The target is a phage tail protein, or possibly one domain of it, and the binder is an antibody Fv made of the variable domains of a heavy chain (HC) and a light chain (LC).

Target sequence: MAETFNNASVKLTTTSATDIYQAPTGNAADRAIVLSCLVANVDGTNNADITITVTDGSNNVLSTLASTITVPADASLEVIANKLILKQSQKVRATASAANDLEVTLSALEITV

Starting Fv: VH: QVQLVQSGAEVKKPGSSVKVSCKASGYTFTLYPMHWVRQAPGQGLEWMGWIYLLFDEEQYNEKFKGRVTITADKSTSTAYMELSSLRSEDTAVYYCARITRWDAYWGQGTTVTVSS VL: DIQMTQSPSSLSASVGDRVTITCKASQNIDNYLAWYQQKPGKAPKSLISSATTLQSGVPSRFSGSGSGTDFTLTISSLQPEDFATYFCQQDYGKTVTFGQGTKVEIK

Predicted structure:
């Protein structure tokens, strides 16, 4: 068994769904534990909405963690209330209502066997 | 040293069930998936499924889903495989195995014979 | 499911021969491939993990190569104790699958 800490930092420069993080793509028993998923609105003036989804490796939506939730100007939102487990190859994806307002930072512990 | 010790051979009638045990030692039982694999006489290896107690998950080969149940007892470090509605083609040696990307350890095998 | 195809199904060889066994995956499995040796009445024995990593106590005449879809087990100089059946195994993706096996027999 191996444990690896990893992170992802993504600026949402479009309003299209964007890959933030993918769990290990190897063994079917591989997992990632998402420790945090912080969404910051770095635009000092405008609010922007965030949608955060869990998908499989082919971008099929499995569940929605946040659906068009407003992140006020200069504010931040933690999307993960508790730890989130991703199965092998599953992703966290994000969609912003406006380009260049939102940044996503995700931290994970990867457990591989 | 990792050891996997399985229960003894069984002779069963068609339509019955069998439950094979696999006692693990020499490692932290809950941190690794335990696999079940069978081998019919003169045939290759066939994966049946696994249990992964760290995440409280099981996965089954679809061929056996509905007939196979894999369980484990943390307190005794023992995994179990139960196969129901037995048929003559279920005659095989059944193995437990701890398989990782770095190594693999196998039980000694349990012969299950299904005959009328 | 990822299918694993071994070649050949059987072979005859003499002591001292170089033996090559191949395994082809139906899709990319990176290096998530293991090789096993099995003698009659015995459980499989791990030879190679992660396509190329020799397991502890396994003689250096055994080697593995390949990545992606095409993998090879090589025995550089066959010994009497090497007459056995050899299996490849993948554990990439959702399921575990095995090659059908290669029986290595005395010529």
């Amino acid at each position: 068994m191996a444990e690896t800490f990893n992170n992802a930092s993504v600026k949402l420069t479009t309003t299209s769904a964007t890959d933030i993080y993918q769990a290990p793509t190897g063994n079917a028993a591989d997992r990632a534990i998402v420790l945090s998923c912080l969404v910051a609105n770095v635009d000092g003036t405008n609010n922007a909405d965030i949608t955060i989804t869990v998908t499989d490796g082919s971008n099929n939506v499995l569940s929605t963690l946040a659906s068009t939730i407003t992140v006020p100007a200069d504010a931040s939102l933690e999307v993960i209330a508790n730890k989130l487990i991703l199965k092998q190859s599953q992703k966290v994806r994000a969609t912003a209502s406006a380009a260049n307002d939102l940044e996503v930072t995700l931290s994970a512990l990867e457990i591989t066997v | 040293q990792v050891q996997l010790v399985q229960s003894g051979a069984e002779v069963k009638k068609p339509g019955s069930s069998v439950k094979v045990s696999c006692k693990a030692s020499g490692y932290t039982f809950t941190l690794y998936p335990m696999h079940w694999v069978r081998q019919a006489p003169g045939q290759g290896l066939e994966w049946m499924g696994w249990i992964y107690l760290l995440f409280d998950e099981e996965q089954y080969n679809e061929k056996f889903k509905g007939r196979v149940t894999i369980t484990a007892d943390k307190s005794t470090s023992t995994a179990y495989m139960e196969l129901s509605s037995l048929r003559s083609e279920d005659t095989a040696v059944y193995y437990c195995a701890r398989i990782t990307r770095w190594d693999a350890y196998w039980g000694q095998g349990t012969t299950v014979t299904v005959s009328s | 499911d990822i299918q694993m195809t071994q070649s050949p199904s059987s072979l005859s060889a003499s002591v001292g021969d170089r033996v090559t066994i191949t395994c082809k995956a139906s899709q990319n499995i990176d290096n998530y491939l293991a090789w096993y040796q099995q003698k009659p009445g015995k459980a499989p024995k791990s030879l190679i993990s992660s396509a190329t990593t020799l397991q502890s106590g396994v003689p250096s005449r055994f080697s593995g190569s390949g990545s992606g879809t095409d993998f090879t087990l090589t025995i550089s100089s066959l010994q009497p104790e090497d007459f056995a059946t050899y299996f490849c195994q993948q554990d990439y993706g959702k399921t575990v699958t095995f090659g059908q096996g290669t029986k290595v027999e005395i010529k």

The site brings together the two ends of the target sequence, Met1 and Val113, a loop running from Thr25 to Asp30, and strand residues that include Arg31, Ile33, Ile85 and Ile111. Antibody residues always carry HC or LC and are numbered sequentially along each chain; unlabeled residues belong to the target. All structures here are models, so every effect on binding is a prediction and none is a measurement. Each variant is built on, and compared with, the best design so far, called the reference. Initially this is the starting Fv.

HC P33R, in CDR-H1, is predicted to be strongly deleterious. The compact proline ring rests against Val113, whereas with arginine the model finds no reliable placement for the antibody. A long, charged side chain is probably a poor match for this close nonpolar contact.

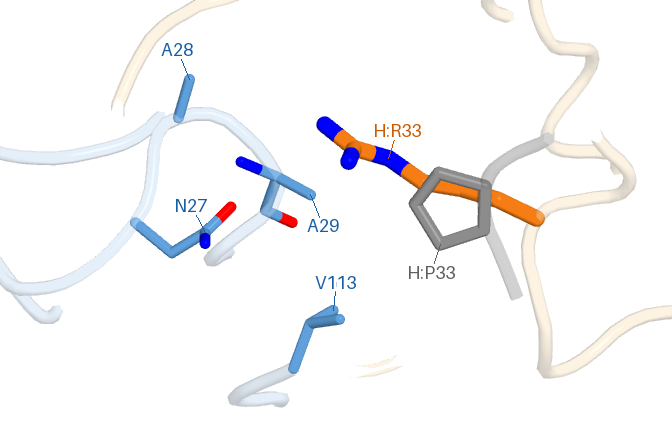
HC P33R near Asn27, Ala28, Ala29 and Val113, with the old side chain in gray, the new one in orange and target residues in blue. The close-ups each come from a single predicted structure, whose polar contacts are dashed; some don't hold up in repeat predictions, and the text doesn't count them.

With HC W50I, in CDR-H2, the variant ranks far worse. The tryptophan lies against Ala28 and Ala29, and without it the binding arrangement becomes uncertain. Alanines offer little side chain to grip, so a broad, flat indole may cover this stretch of loop in a way that branched isoleucine cannot.

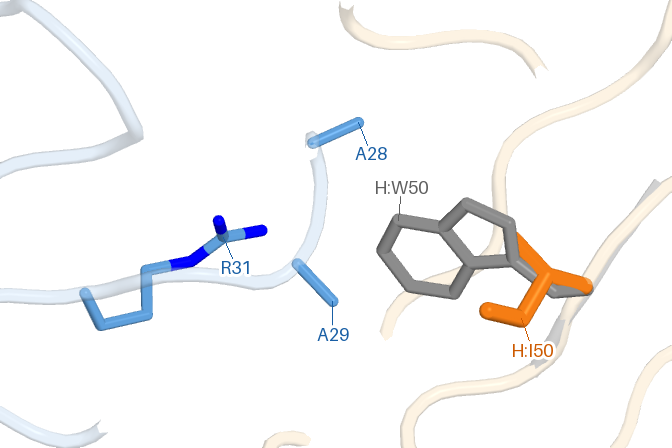
HC W50I beside Ala28, Ala29 and Arg31, with the variant superimposed on the earlier design's pose.

HC Y52F sends computed binding sharply down. Phenylalanine touches Ala29 just as tyrosine does, although nearby HC Leu54 loses its contact with Ile111. The substitution removes only a hydroxyl, which has no apparent hydrogen bond to the target, so the contacts do not account for the size of the penalty.

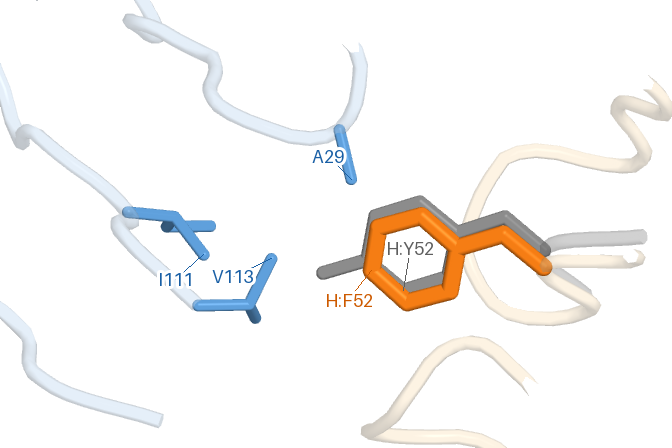
HC Y52F with Ala29, Ile111 and Val113.

In CDR-H3, HC T100L is expected to reduce affinity greatly. Both threonine and leucine sit against Val113, and the contacts offer no explanation. Leucine may be too bulky here, or the threonine hydroxyl may help shape the antibody loop.

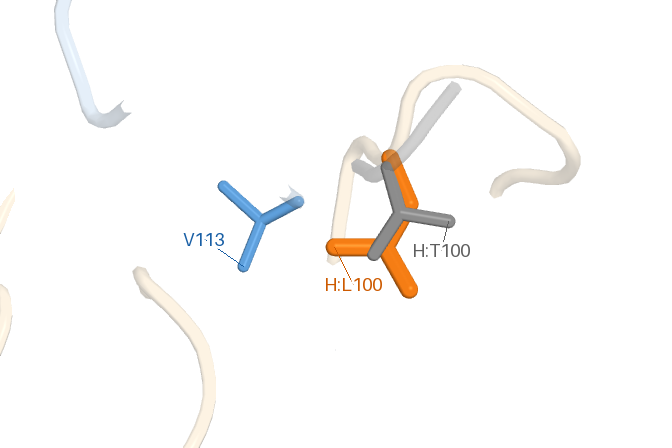
HC T100L next to Val113.

Combining HC Y32R with LC Y92V leaves predicted binding essentially unchanged, and the reference is kept. HC Tyr32 packs against Met1 and hydrogen-bonds to its backbone, while arginine only grazes it. In CDR-L3, LC Tyr92 contacts Gly26 and bonds to the Thr25 backbone; valine instead bonds to Gln88 through its own main chain.

Elsewhere, HC Arg101 gains a salt bridge with Asp30 and a hydrogen bond to the Val113 backbone, and LC Asp91 forms a main-chain bond with Ala28. LC Gly93 loses its bonds to Gly26 and Ala28, and HC Trp50 leaves Ala29. These gains and losses may roughly cancel.

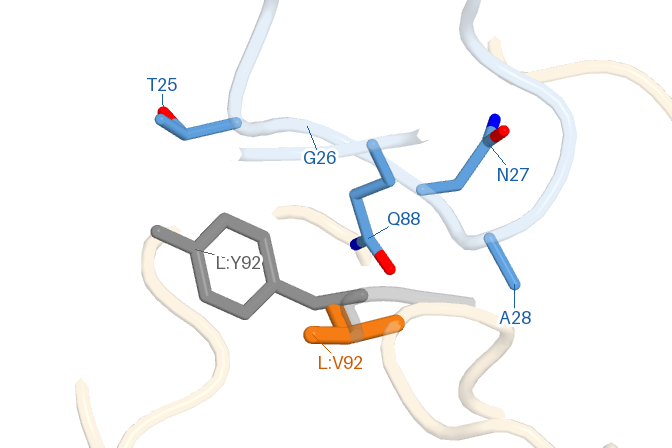
LC Y92V with Thr25, Gly26, Asn27, Ala28 and Gln88.

Predicted binding is reduced by HC F55L. The phenylalanine in CDR-H2 spans Ile33, Ile85, Ile111 and Arg31, whose side chain has a nonpolar stem. Leucine keeps only Arg31, and HC Leu54 also loses Ile111. New contacts from HC Tyr52 to Val113 and from HC Arg101 to Asp30 and Thr112 do not make up the difference. The isoleucine patch seems to need the ring's reach as well as its hydrophobicity.

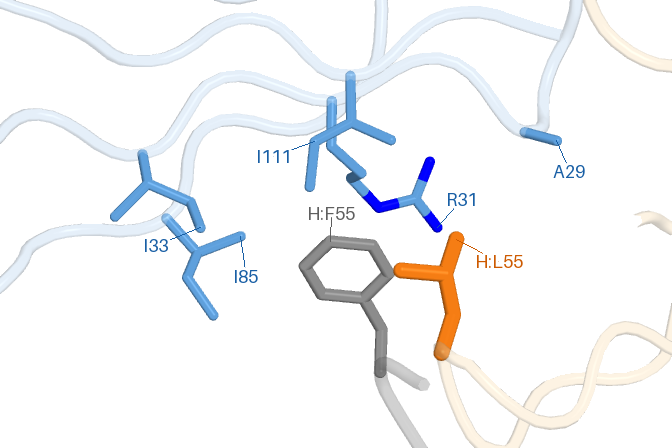
HC F55L among Ala29, Arg31, Ile33, Ile85 and Ile111.

The pair HC P33Y and HC F55M ranks far worse and yields no dependable model of the complex. It puts a bulky ring where proline meets Val113 and a flexible chain where phenylalanine covers the isoleucines. Either could be responsible, since a single substitution at each position has already been unfavorable.

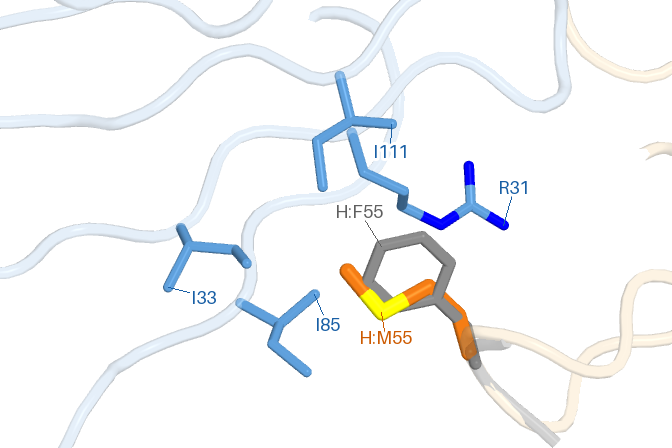
HC F55M with Arg31, Ile33, Ile85 and Ile111, the variant overlaid on the earlier design's pose.

LC Y32F, in CDR-L1, is predicted to be beneficial, and this variant becomes the reference. The ring lies against Gly26 and Asn27 with or without its hydroxyl. The visible changes are elsewhere: HC Arg101 forms a salt bridge with Asp30, packs against Thr112 and bonds to the Val113 backbone. Meanwhile HC Trp50 loses Ala29, and LC Gly93 loses its main-chain bonds to Gly26 and Ala28.

Removing the hydroxyl may let the interface settle in a way that suits HC Arg101. Similar arginine contacts appear in earlier variants that bring no improvement, however, so they are at most part of the explanation.

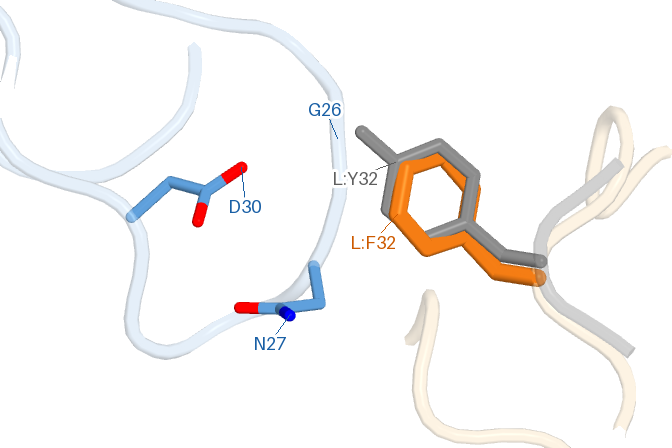
LC Y32F beside Gly26, Asn27 and Asp30.

Computed binding goes down steeply when HC T100R is joined with LC D91F. Arginine preserves the contact with Val113, and phenylalanine packs against Asn27, where the aspartate only brushes Asn27 and Ala28. This added contact does not explain the decline. Both new side chains are larger and both alter the charge, so crowding or electrostatics may contribute.

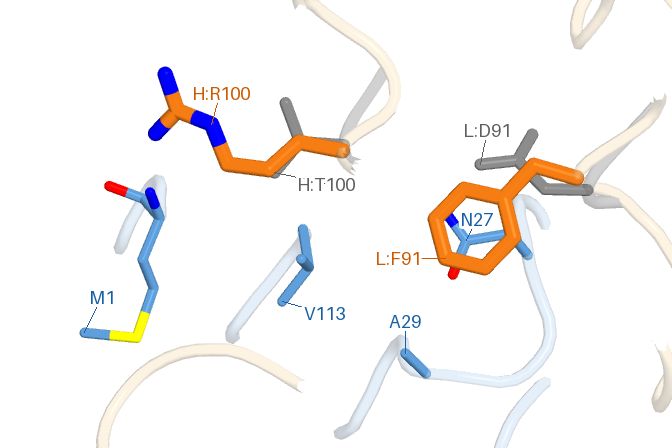
LC D91F and HC T100R with Met1, Asn27, Ala29 and Val113.

The HC Y52L variant ranks worse. Leucine hardly reaches Ala29, HC Leu54 loses Ile111, and HC Phe55 loses Ile33 and Ile85. Closer packing of HC Trp50 on Ala28 and Ala29 and a restored bond from LC Gly93 to Gly26 do not compensate. Both replacements of HC Tyr52 separate HC Leu54 from Ile111, which suggests that the tyrosine helps position CDR-H2 over the hydrophobic patch.

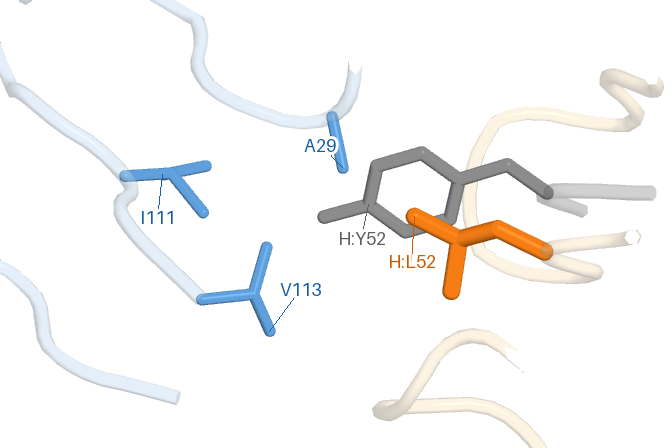
HC Y52L with Ala29, Ile111 and Val113.

Together, HC Y32Q and LC K94G are predicted to be highly deleterious. Glutamine gives up the tyrosine's hydrogen bond and most of its contact with Met1, while LC position 94 only skims Ala28 as either lysine or glycine. HC Trp50 regains Ala29, but HC Phe55 loses Ile33 and Ile111, and LC Phe32 loses Asn27. A weaker hold on Met1 or a more flexible CDR-L3 could each unsettle the fit.

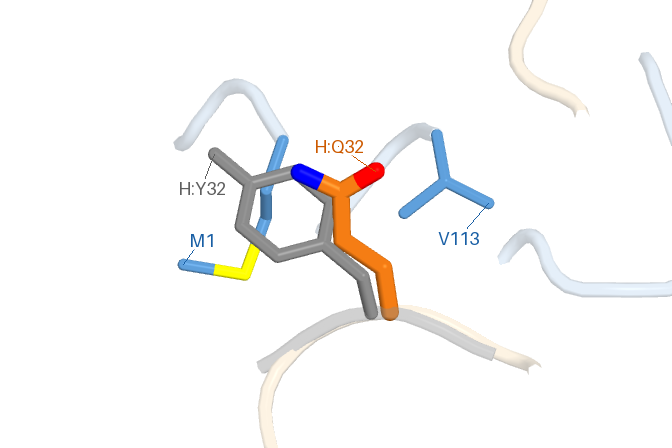
HC Y32Q near Met1 and Val113.

With HC E57D and LC Y92F, predicted binding is improved, and both substitutions pass into the new reference. Aspartate keeps the glutamate's salt bridge with Arg31 on a shorter, less flexible side chain. Phenylalanine keeps the contact with Gly26, though the main-chain bond that LC Tyr92 makes to Gln88 in the previous reference disappears. HC Trp50 packs on Ala28 and Ala29, LC Gly93 again bonds to Gly26, and LC Phe32 loses Asn27. A closer fit along the loop may underlie the gain, but neither substitution can be credited alone.

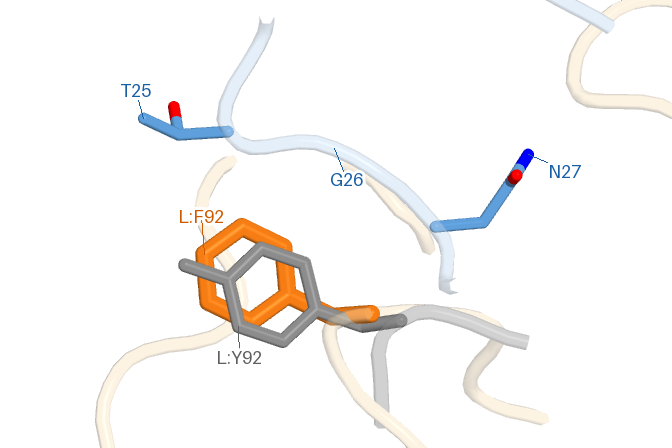
LC Y92F alongside Thr25, Gly26 and Asn27.

Pairing HC Y32R with LC D91L is expected to reduce affinity substantially. Arginine again makes only slight contact with Met1, and leucine meets Asn27 as the aspartate now does. LC Phe92 gains a main-chain bond to Gln88, but LC Gly93 loses those to Gly26 and Ala28. Because HC Y32R was tolerated in an earlier combination, suspicion falls on replacing LC Asp91 with a hydrophobic residue, although the differing backgrounds leave this unproven.

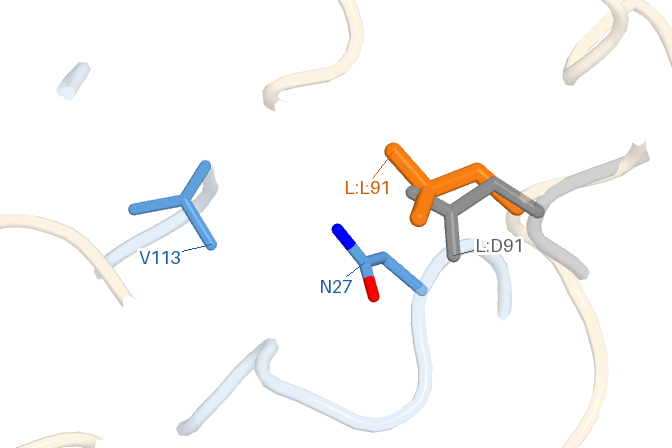
LC D91L with Asn27 and Val113.

The variant carrying HC Q59L and LC G93R ranks better and takes over as the reference. HC position 59 has only marginal contact with Ala28 before and after. LC Arg93 retains the glycine's main-chain bonds to Gly26 and Ala28, adds another to Gln88, and uses its side chain to bond to the Thr25 backbone. Arginine is well suited to donating hydrogen bonds to exposed carbonyls, so it is the more obvious contributor, but the leucine's share is unknown.

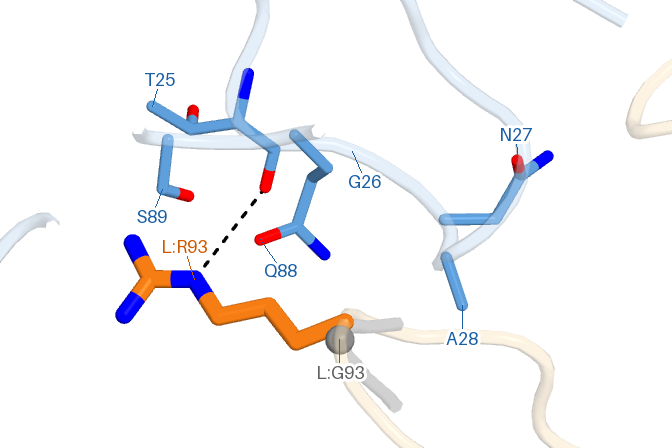
LC G93R with Thr25, Gly26, Asn27, Ala28, Gln88 and Ser89.

HC D57Q with LC F92G greatly reduces predicted binding. In the reference, HC Asp57 forms salt bridges with Arg31 and Lys87, and LC Phe92 rests on Gly26. The variant is modeled in a different pose, with the glutamine against Pro72 and the glycine just touching Asn46. Losing a charged anchor and an aromatic contact at once probably leaves the original arrangement too poorly supported.

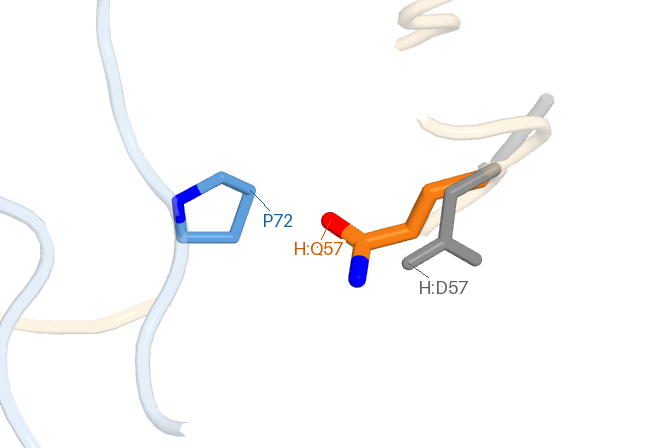
HC D57Q near Pro72, with the old binder superimposed on the new pose.

The best design overall carries HC E57D and Q59L together with LC Y32F, Y92F and G93R. It ranks far better than the starting Fv, and its interface is modeled with confidence.

Final Fv: VH: QVQLVQSGAEVKKPGSSVKVSCKASGYTFTLYPMHWVRQAPGQGLEWMGWIYLLFDDELYNEKFKGRVTITADKSTSTAYMELSSLRSEDTAVYYCARITRWDAYWGQGTTVTVSS VL: DIQMTQSPSSLSASVGDRVTITCKASQNIDNFLAWYQQKPGKAPKSLISSATTLQSGVPSRFSGSGSGTDFTLTISSLQPEDFATYFCQQDFRKTVTFGQGTKVEIK

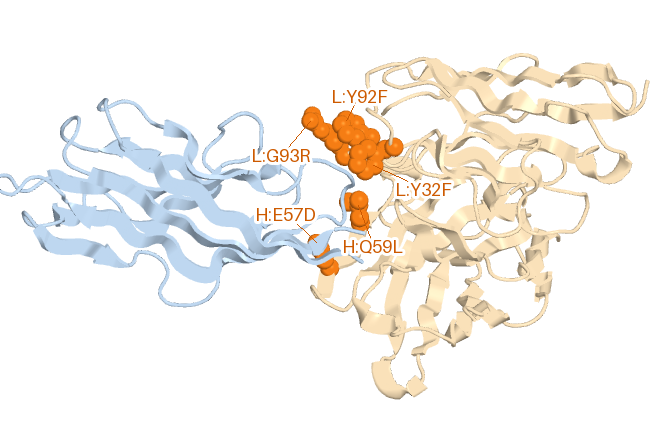
The whole final complex, with the target in pale blue, the binder in pale orange and the side chains that differ from the start as orange spheres.

On the heavy chain, the predictions favor an aromatic HC Phe55 over Ile33, Ile85 and Ile111, supported by HC Leu54 and HC Tyr52, and the broad ring of HC Trp50 against Ala28 and Ala29. Beside Val113 they favor the compact HC Pro33 and HC Thr100. HC Tyr32 covers Met1 along with HC Leu31 and HC Trp102, though the latter two were never varied. Charges are matched by an acidic residue at HC position 57, facing Arg31 and Lys87, and by HC Arg101, also unvaried, facing Asp30.

On the light chain, the favored design presents phenylalanines at positions 32 and 92 to Gly26, keeps LC Asp91 beside Asn27, and hydrogen-bonds to the target loop's backbone through LC Arg93. The models argue against larger side chains next to Val113 and against aliphatic replacements for the CDR-H2 rings. Less certainly, since the evidence comes from paired substitutions, they also disfavor a hydrophobic residue at LC position 91 and loss of the charge at HC position 57. Even a tyrosine hydroxyl needs judging by position: its removal is predicted to help at LC position 32 and to be very costly at HC position 52.